This case concerns a nanobody (VHH) and its target, an HTH cro/C1-type domain-containing protein; residues are numbered sequentially along each chain as shown.

Target: MKVINHIKEIREAKGIPQYAMADAVGVSRQTMTAIEKGKYNPSLELSLKIAEYFELPFEEIFYLEGKKK

Starting nanobody: QVQLVETGGGLVQAGGSLRLSCVASGGTSRIIIMGWFRQAPGKERDFVAGIEIRSGKTYYQDSVKGRFTISRDNAKNTVYLQMNSLKPEDTAVYYCKALVRSEYDRPELYYVWGRGTLVTVSS

This is the structural model for those sequences.
């Protein structure tokens, strides 16, 4: 079971450049790219910072693949 | 099945104004963010402005700040783009875009695009 994120979709819908988001949440641009592509999951701390940054509920940004309510 | 229809494009002289409308239908309660993108000839689609449907928070590309205003009328499921002080470099096809939640049993998000409306700003 894999964590899926919608970081890229949400960021683009808000018109935020990837570098600006990387700076705001405290990661390198390379790390932000890898997270958006699903190459690895952000830490819990980073995931919470991302949800705070987007001002969206955590479950609208991250969910487990293949499991829905 | 969210659908988006843009209107209001046309030809206008530099310094002029135009107002674009984007009417949403079908599952509109699932729309999180609506906005405008534009594509000039030979270029990629570029973000112009966006608005969060519930909060009303707005976002603008730097090059349009102070000239363009995005707004919403939730009762009509419509988002507007007021474009003032138009420049020839604003010439593009303007697309409405929505970020939409999937149906209840699927937490996925997806994009919906309109067909676009042409804006031509003559010098």
């Amino acid at each position: 079971m894999k964590v899926i994120n919608h970081i890229k979709e949400i960021r683009e819908a808000k018109g935020i450049p990837q570098y600006a988001m990387a700076d705001a949440v405290g990661v390198s641009r390379q790390t932000m790219t890898a997270i958006e592509k699903g190459k690895y999951n952000p830490s819990l701390e980073l995931s919470l910072k991302i949800a705070e940054y987007f001002e969206l509920p955590f479950e609208e940004i991250f969910y487990l693949e293949g499991k829905k309510k | 099945q969210v659908q988006l229809v843009e209107t209001g494009g046309g030809l206008v002289q530099a310094g002029g104004s135009l107002r674009l409308s984007c009417v949403a239908s079908g599952g509109t309660s699932r729309i999180i963010i609506m906005g405008w993108f534009r594509q000039a000839p030979g270029k990629e689609r570029d973000f112009v402005a966006g608005i969060e449907i519930r909060s009303g928070k707005t976002y603008y590309q730097d090059s349009v700040k102070g000239r363009f205003t995005i707004s919403r009328d939730n009762a009509k499921n419509t988002v507007y783009l007021q474009m003032n002080s138009l420049k020839p470099e604003d010439t593009a096809v303007y697309y409405c875009k929505a970020l939409v939640r999937s149906e209840y049993d699927r937490p996925e998000l997806y994009y919906v695009w309109g067909r676009g409306t042409l804006v031509t700003v003559s010098s």

Every structure and every outcome described here was computed, not measured; no experiment has tested any of these effects.

The first mutant carried two substitutions in CDR3, L99F and P107N. In the starting design, binder L99 packed against E9, I10 and A13 of the target, and binder P107 lay against target Y63. Introducing L99F and P107N together was predicted to lower affinity for the target by a wide margin, so the starting design remained the best design so far. The model no longer settled on a reliable placement for the binder, which leaves no new contacts to read. A phenylalanine ring may be too bulky for the space that L99 filled, though P107N could equally be at fault.

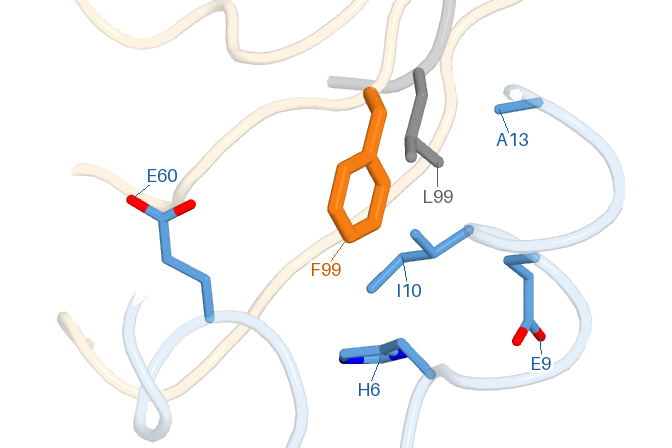
Close-up of L99F, with the old side chain in gray, the new one in orange and target residues H6, E9, I10, A13 and E60 in blue. Only one of the repeated predictions is pictured each time, with dashes for its possible hydrogen bonds; some don't hold up in repeat predictions, and the text doesn't count them.

The next mutant combined R106S and L109A, again in CDR3. R106 only grazed target K68, whereas L109 packed on H6 and I10 and also hydrogen-bonded to H6 through its own backbone. When R106S and L109A were modeled, the complex was predicted to be strongly destabilized, and the starting design was kept. Binding could not be modeled with any confidence. Alanine offers much less nonpolar surface than leucine, which may have weakened the hold on H6 and I10.

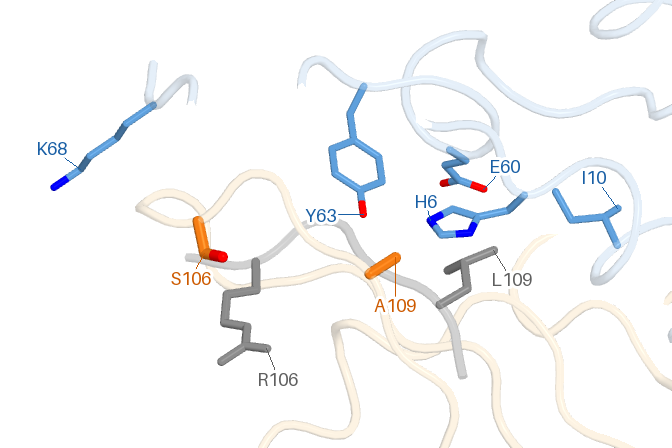
Close-up of L109A and R106S, with target residues H6, I10, E60, Y63 and K68.

Four substitutions came together in the next mutant: E52Q and Y59D in CDR2, D105N and P107A in CDR3. E52 formed a salt bridge with target K14, Y59 hydrogen-bonded to and packed on the same lysine, D105 had no lasting contact, and P107 packed on Y63. The verdict on this variant was a predicted improved binder, and all four changes were carried forward. D59 now paired its charge with K14, while Q52 hydrogen-bonded to K14 and to the backbone of E55 and packed on L56. A107 stayed on Y63 and made a backbone hydrogen bond to H6, as L109 lost its own. The negative charge of D59 plausibly suits K14, but the gain belongs to the group.

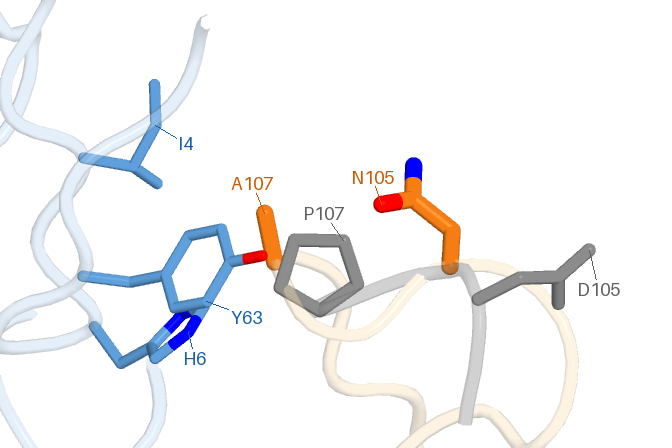
Close-up of P107A and D105N, the old binder laid onto the new pose, with target residues I4, H6 and Y63.

Next came R30N in CDR1 with D59Y in CDR2. R30 touched nothing steadily, and D59 held K14 by packing and a salt bridge. Introducing this pair was predicted to lower affinity for the target, and neither change was kept. Y59 still packed on K14 but without the salt bridge, and N30 was as free of contacts as R30 had been. The lost charge pairing is the likelier reason, although the two substitutions were not tested apart.

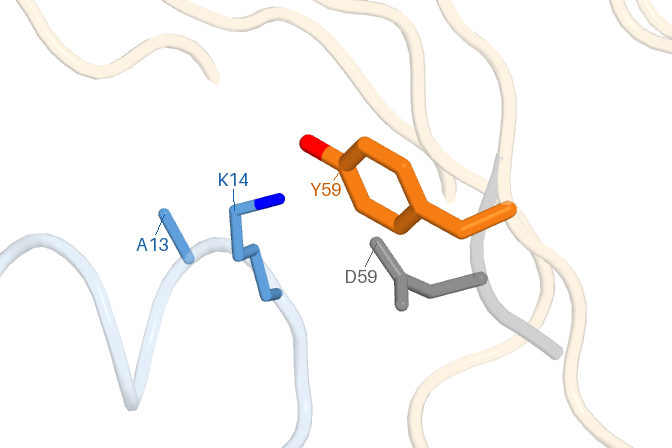
Close-up of D59Y, with target residues A13 and K14.

The following mutant changed two CDR3 positions, L99G and A107Q. L99 packed on E9, I10 and A13; A107 lay on Y63 and hydrogen-bonded to H6 through its backbone. When the two were modeled together, the complex was predicted to be greatly destabilized, and the best design so far was unchanged. No trustworthy arrangement emerged. Glycine has no side chain with which to fill the place of L99, a probable cause, though the longer, polar Q107 may have contributed.

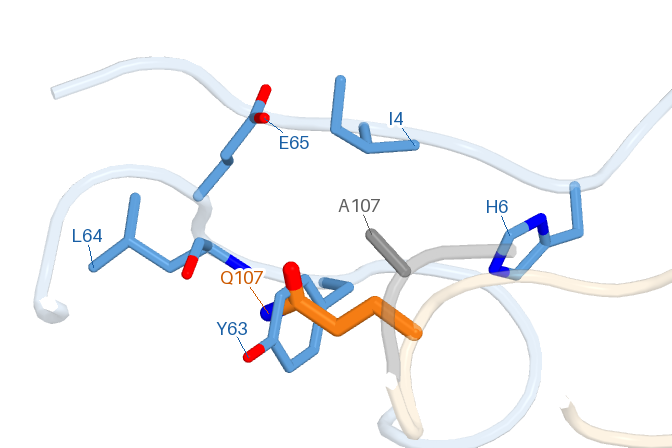
Close-up of A107Q, the variant laid onto the earlier design's pose, with target residues I4, H6, Y63, L64 and E65.

L99W, R106Y and Y111N, all in CDR3, were then combined. L99 had its usual packing on E9, I10 and A13, R106 brushed Y63, and Y111 packed on E9 and hydrogen-bonded to that residue's backbone. The verdict was a severely impaired binder, by prediction, and the substitutions were dropped. The model lost its confident view of the complex. Tryptophan is far larger than leucine and may not fit at position 99, but the other two changes cannot be cleared.

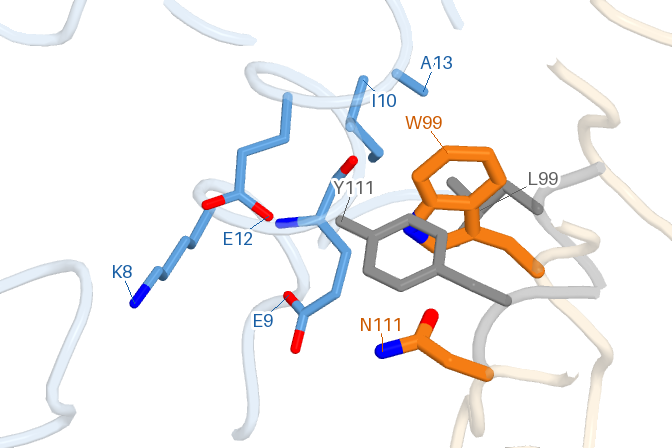
Close-up of L99W and Y111N, with target residues K8, E9, I10, E12 and A13.

Another CDR3 pair followed, R106L and L109Y. R106 had only slight contact with Y63, and L109 packed on H6. Introducing both was predicted to keep affinity for the target about where it was, so the best design so far stood. L106 packed on Y63 and K69. Y109 packed on H6, I10 and Y63 and hydrogen-bonded to Y63 and to the backbone of E60. Tyrosine can pack and hydrogen-bond at once, yet these added contacts brought no predicted gain, and the contacts do not say why.

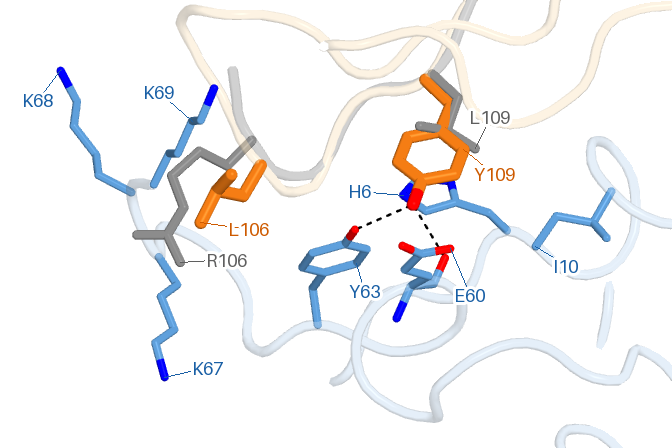
Close-up of L109Y and R106L, with target residues H6, I10, E60, Y63, K67, K68 and K69.

In the next mutant, K57R in CDR2 joined L99I and L109K in CDR3. K57 packed on E55 and formed a salt bridge with it, L99 packed on E9, I10 and A13, and L109 packed on H6. When these were modeled, the complex was predicted to be essentially unaffected, and nothing was carried forward. R57 kept both contacts with E55, I99 kept E9 and A13, and K109 had no steady contact. The binder also shifted: A107 lost H6 and Y63, while I32 gained E60. Isoleucine is close to leucine in size and polarity, which may be why position 99 tolerated it.

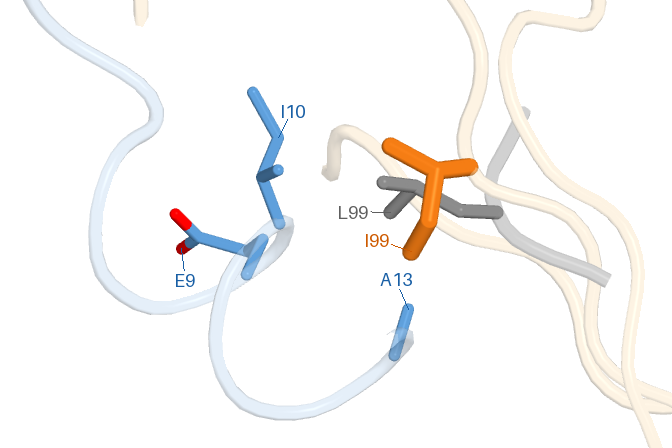
Close-up of L99I, with target residues E9, I10 and A13.

M34T in CDR1 was paired with Y111E in CDR3. M34 had no steady contact with the target, while Y111 packed on E9 and hydrogen-bonded to its backbone. The verdict was a predicted improved binder, and both substitutions entered the best design so far. T34 remained without contacts. E111 lost the hold on E9 and sat near E12, where two negative charges should repel, so the contacts do not explain the gain.

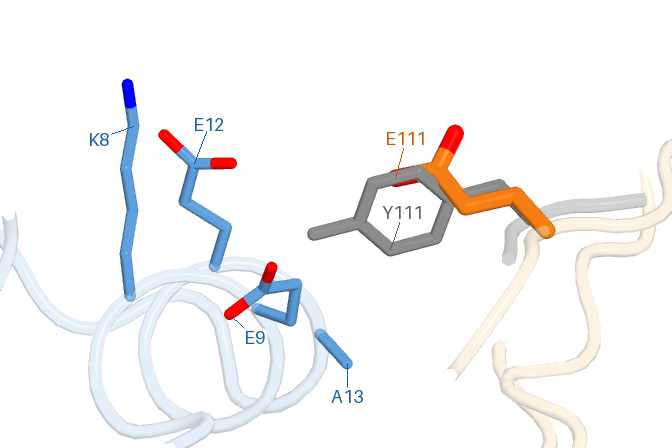
Close-up of Y111E, with target residues K8, E9, E12 and A13.

The next mutant held I32N in CDR1 with L99F and L109H in CDR3. I32 lightly touched L56 and E60, L99 packed on E9, I10 and A13, and L109 packed on H6. Introducing the three was predicted to lower affinity for the target sharply, and the best design so far was retained. Again there was no dependable model of the bound state. The larger ring at position 99 is a reasonable suspect, but three changes were made at once.

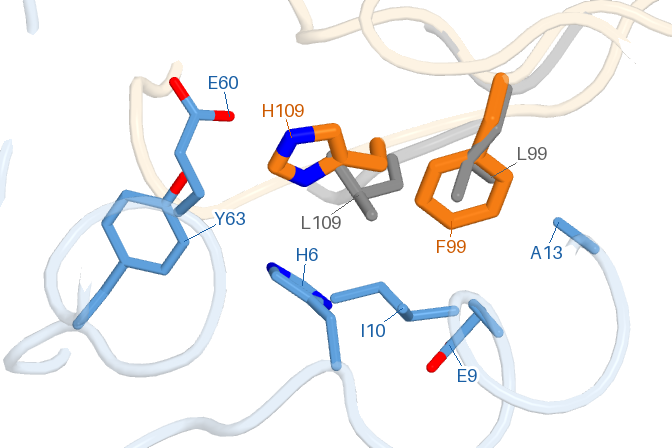
Close-up of L99F and L109H, the variant laid onto the earlier design's pose, with target residues H6, E9, I10, A13, E60 and Y63.

I33R in CDR1 and Q52E in CDR2 came next. I33 packed on A13 and K14; Q52 hydrogen-bonded to K14 and to the backbone of E55 and packed on L56. When both were modeled, the complex was predicted to be heavily destabilized, and neither was kept. The binder's position became uncertain. Arginine would bring a positive charge toward K14, a likely source of repulsion, though the share due to Q52E is unknown.

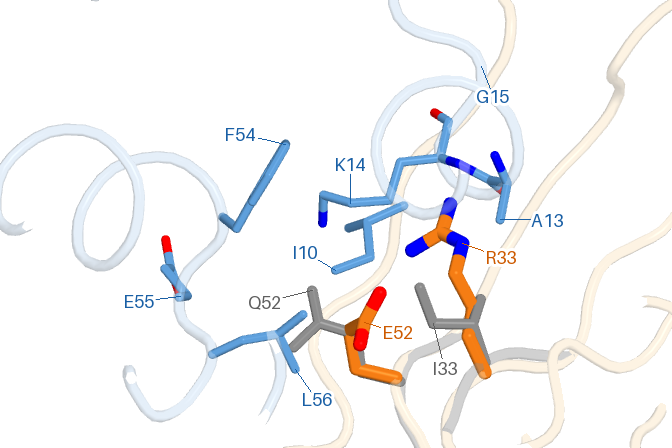
Close-up of Q52E and I33R, the variant laid onto the earlier design's pose, with target residues I10, A13, K14, G15, F54, E55 and L56.

R30N in CDR1 then returned with two CDR3 substitutions, E108I and L109Y. R30 had no steady contact, E108 merely skimmed H6, and L109 packed on H6. The verdict was an improved binder, as predicted, and all three were carried forward. N30 stayed free and I108 still only skimmed H6. Y109 packed on H6 and hydrogen-bonded to the backbone of E60, while the unchanged R101 hydrogen-bonded to the backbone of E59. The tyrosine's mix of aromatic and polar character may have helped, but no variant isolates it.

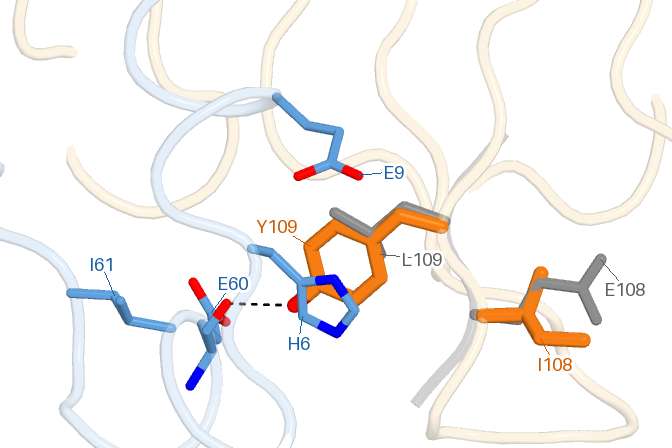
Close-up of L109Y and E108I, with target residues H6, E9, E60 and I61.

The next mutant joined D59Y in CDR2 to Y109S and E111D in CDR3. D59 packed on K14 and paired with its charge, Y109 held H6 and the backbone of E60, and E111 no longer had a steady contact. Introducing these three was predicted to lower affinity for the target greatly, and the best design so far did not change. Y59 packed on and hydrogen-bonded to K14, S109 did the same with H6 but lost E60, and D111 touched nothing steadily. Loss of the negative charge beside K14 may again have cost binding, alongside the loss at position 109.

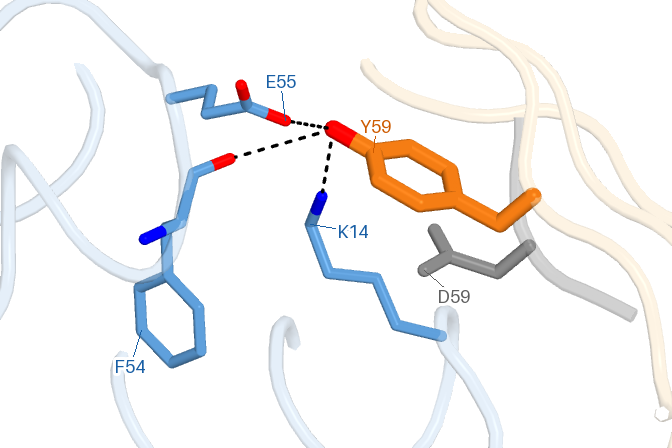
Close-up of D59Y, with target residues K14, F54 and E55.

I33Y in CDR1 was combined with R106M in CDR3. I33 packed on A13 and K14, and R106 only brushed H6 and Y63. When the pair was modeled, the complex was predicted to be markedly destabilized, and both changes were set aside. The model gave no clear binding arrangement. Tyrosine is larger and more polar than isoleucine, which may not suit the spot beside A13, though R106M was present too.

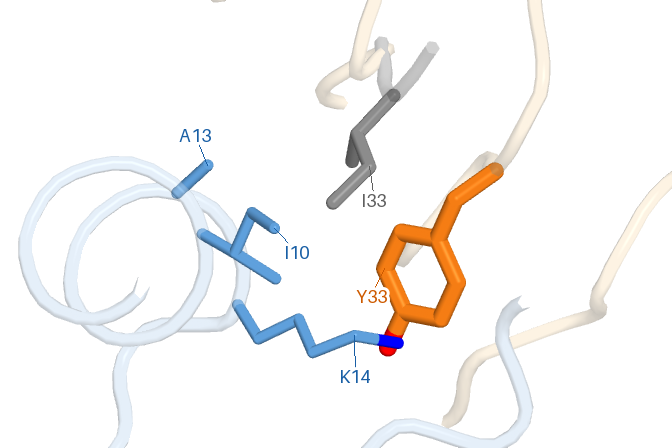
Close-up of I33Y, with target residues I10, A13 and K14.

Four substitutions followed: K57R and D59E in CDR2, L99M and R101G in CDR3. K57 packed on E55 but lay near the like-charged K14, D59 paired with K14, L99 packed on E9, I10 and A13, and R101 packed on E60 and hydrogen-bonded to the backbone of E59. The verdict was a badly impaired binder, by prediction, and none was kept. The bound state could not be placed reliably. Charge was preserved at 57 and 59, so it offers no ready explanation there, and the four effects cannot be separated.

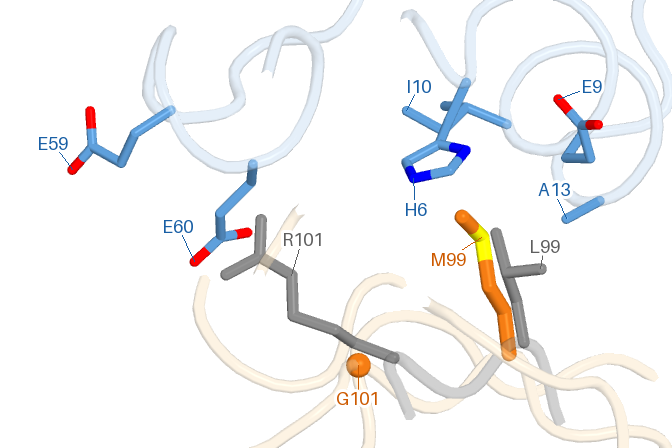
Close-up of L99M and R101G, with target residues H6, E9, I10, A13, E59 and E60.

The next mutant carried S55K and D59A in CDR2 with K97R and R106H in CDR3. S55 made no steady contact, D59 packed on K14 and formed its salt bridge, K97 just reached A13, and R106 brushed H6 and Y63. Introducing all four was predicted to lower affinity for the target drastically, leaving the best design so far in place. No convincing complex was found. Alanine cannot pair with the charge of K14, a plausible part of the loss.

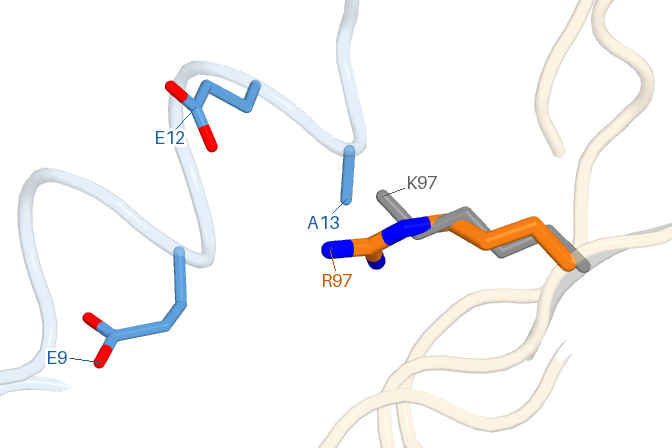
Close-up of K97R, with target residues E9, E12 and A13.

R101K and Y109K, both in CDR3, were tried together. R101 packed on E60 and hydrogen-bonded to the backbone of E59; Y109 packed on H6 and hydrogen-bonded to the backbone of E60. When they were modeled, the complex was predicted to be destabilized, and neither was adopted. Both lysines formed salt bridges with E60, and K109 also kept the tyrosine's contacts, so the contacts do not account for the decline.

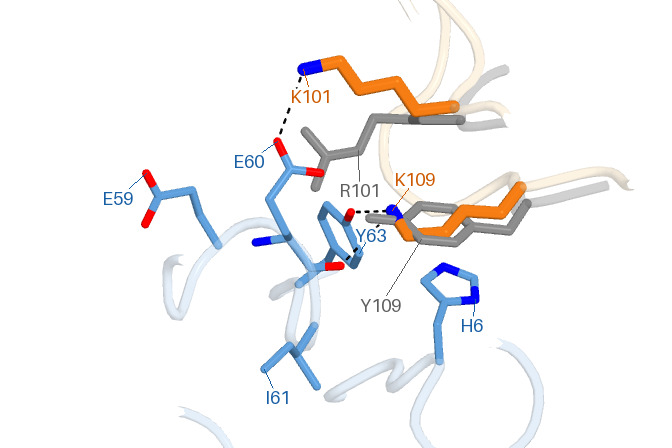
Close-up of Y109K and R101K, with target residues H6, E59, E60, I61 and Y63.

S102D and E111N, also in CDR3, made up the next mutant. Neither S102 nor E111 had a steady contact with the target. The verdict was a predicted improved binder, and both substitutions were carried forward. D102 and N111 were equally without contacts, and R101 lost its hold on E59 and E60. Nothing in the contacts explains the improvement.

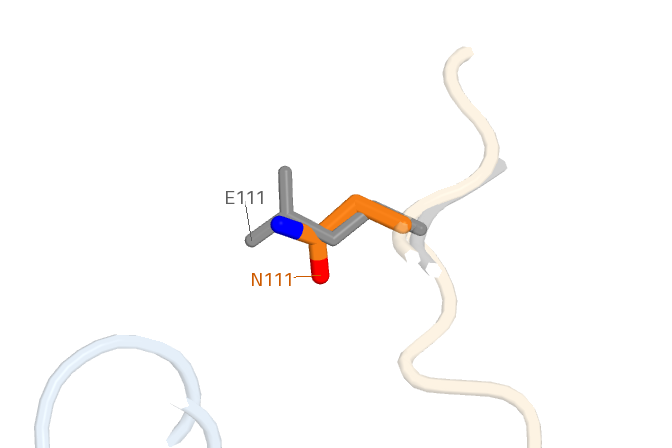
Close-up of E111N, with no target residue close enough to be drawn.

That mutant was the best design overall, predicted to be far better than the starting nanobody.

Final nanobody: QVQLVETGGGLVQAGGSLRLSCVASGGTSNIIITGWFRQAPGKERDFVAGIQIRSGKTDYQDSVKGRFTISRDNAKNTVYLQMNSLKPEDTAVYYCKALVRDEYNRAIYYNVWGRGTLVTVSS

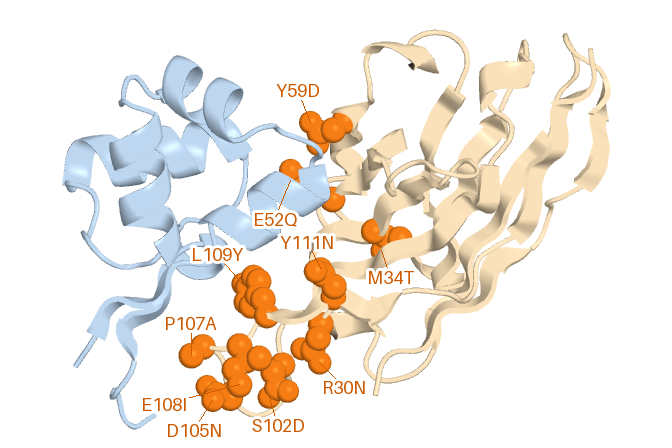
The whole final complex, with the target in pale blue, the binder in pale orange and the side chains that differ from the start as orange spheres.

The predictions favor a binder that sets compact nonpolar side chains against the target's E9, I10, A13 and K14. Binder L99 and I33 do this. Isoleucine was tolerated at 99, while every mutant with phenylalanine, tryptophan, glycine or methionine there fared far worse, as did those with arginine or tyrosine at 33, always with other changes present. Around K14, a negative charge at position 59 is favored, with aspartate the best supported; Q52 adds polar contacts to K14 and E55, and a positive side chain at 57 can pair with E55. Near H6 and E60, tyrosine at 109 is the favored choice, whereas alanine, serine and histidine appeared only in much weaker mutants. Small A107 suits the surface by Y63 better than the polar asparagine or glutamine seemed to. Position 111 is a caution: its tyrosine touched E9, yet replacements without that contact accompanied two predicted gains. What to avoid, then, is bulk or a gap at 99, added charge at 33 and loss of the negative charge at 59, all lessons drawn from grouped substitutions and therefore tentative.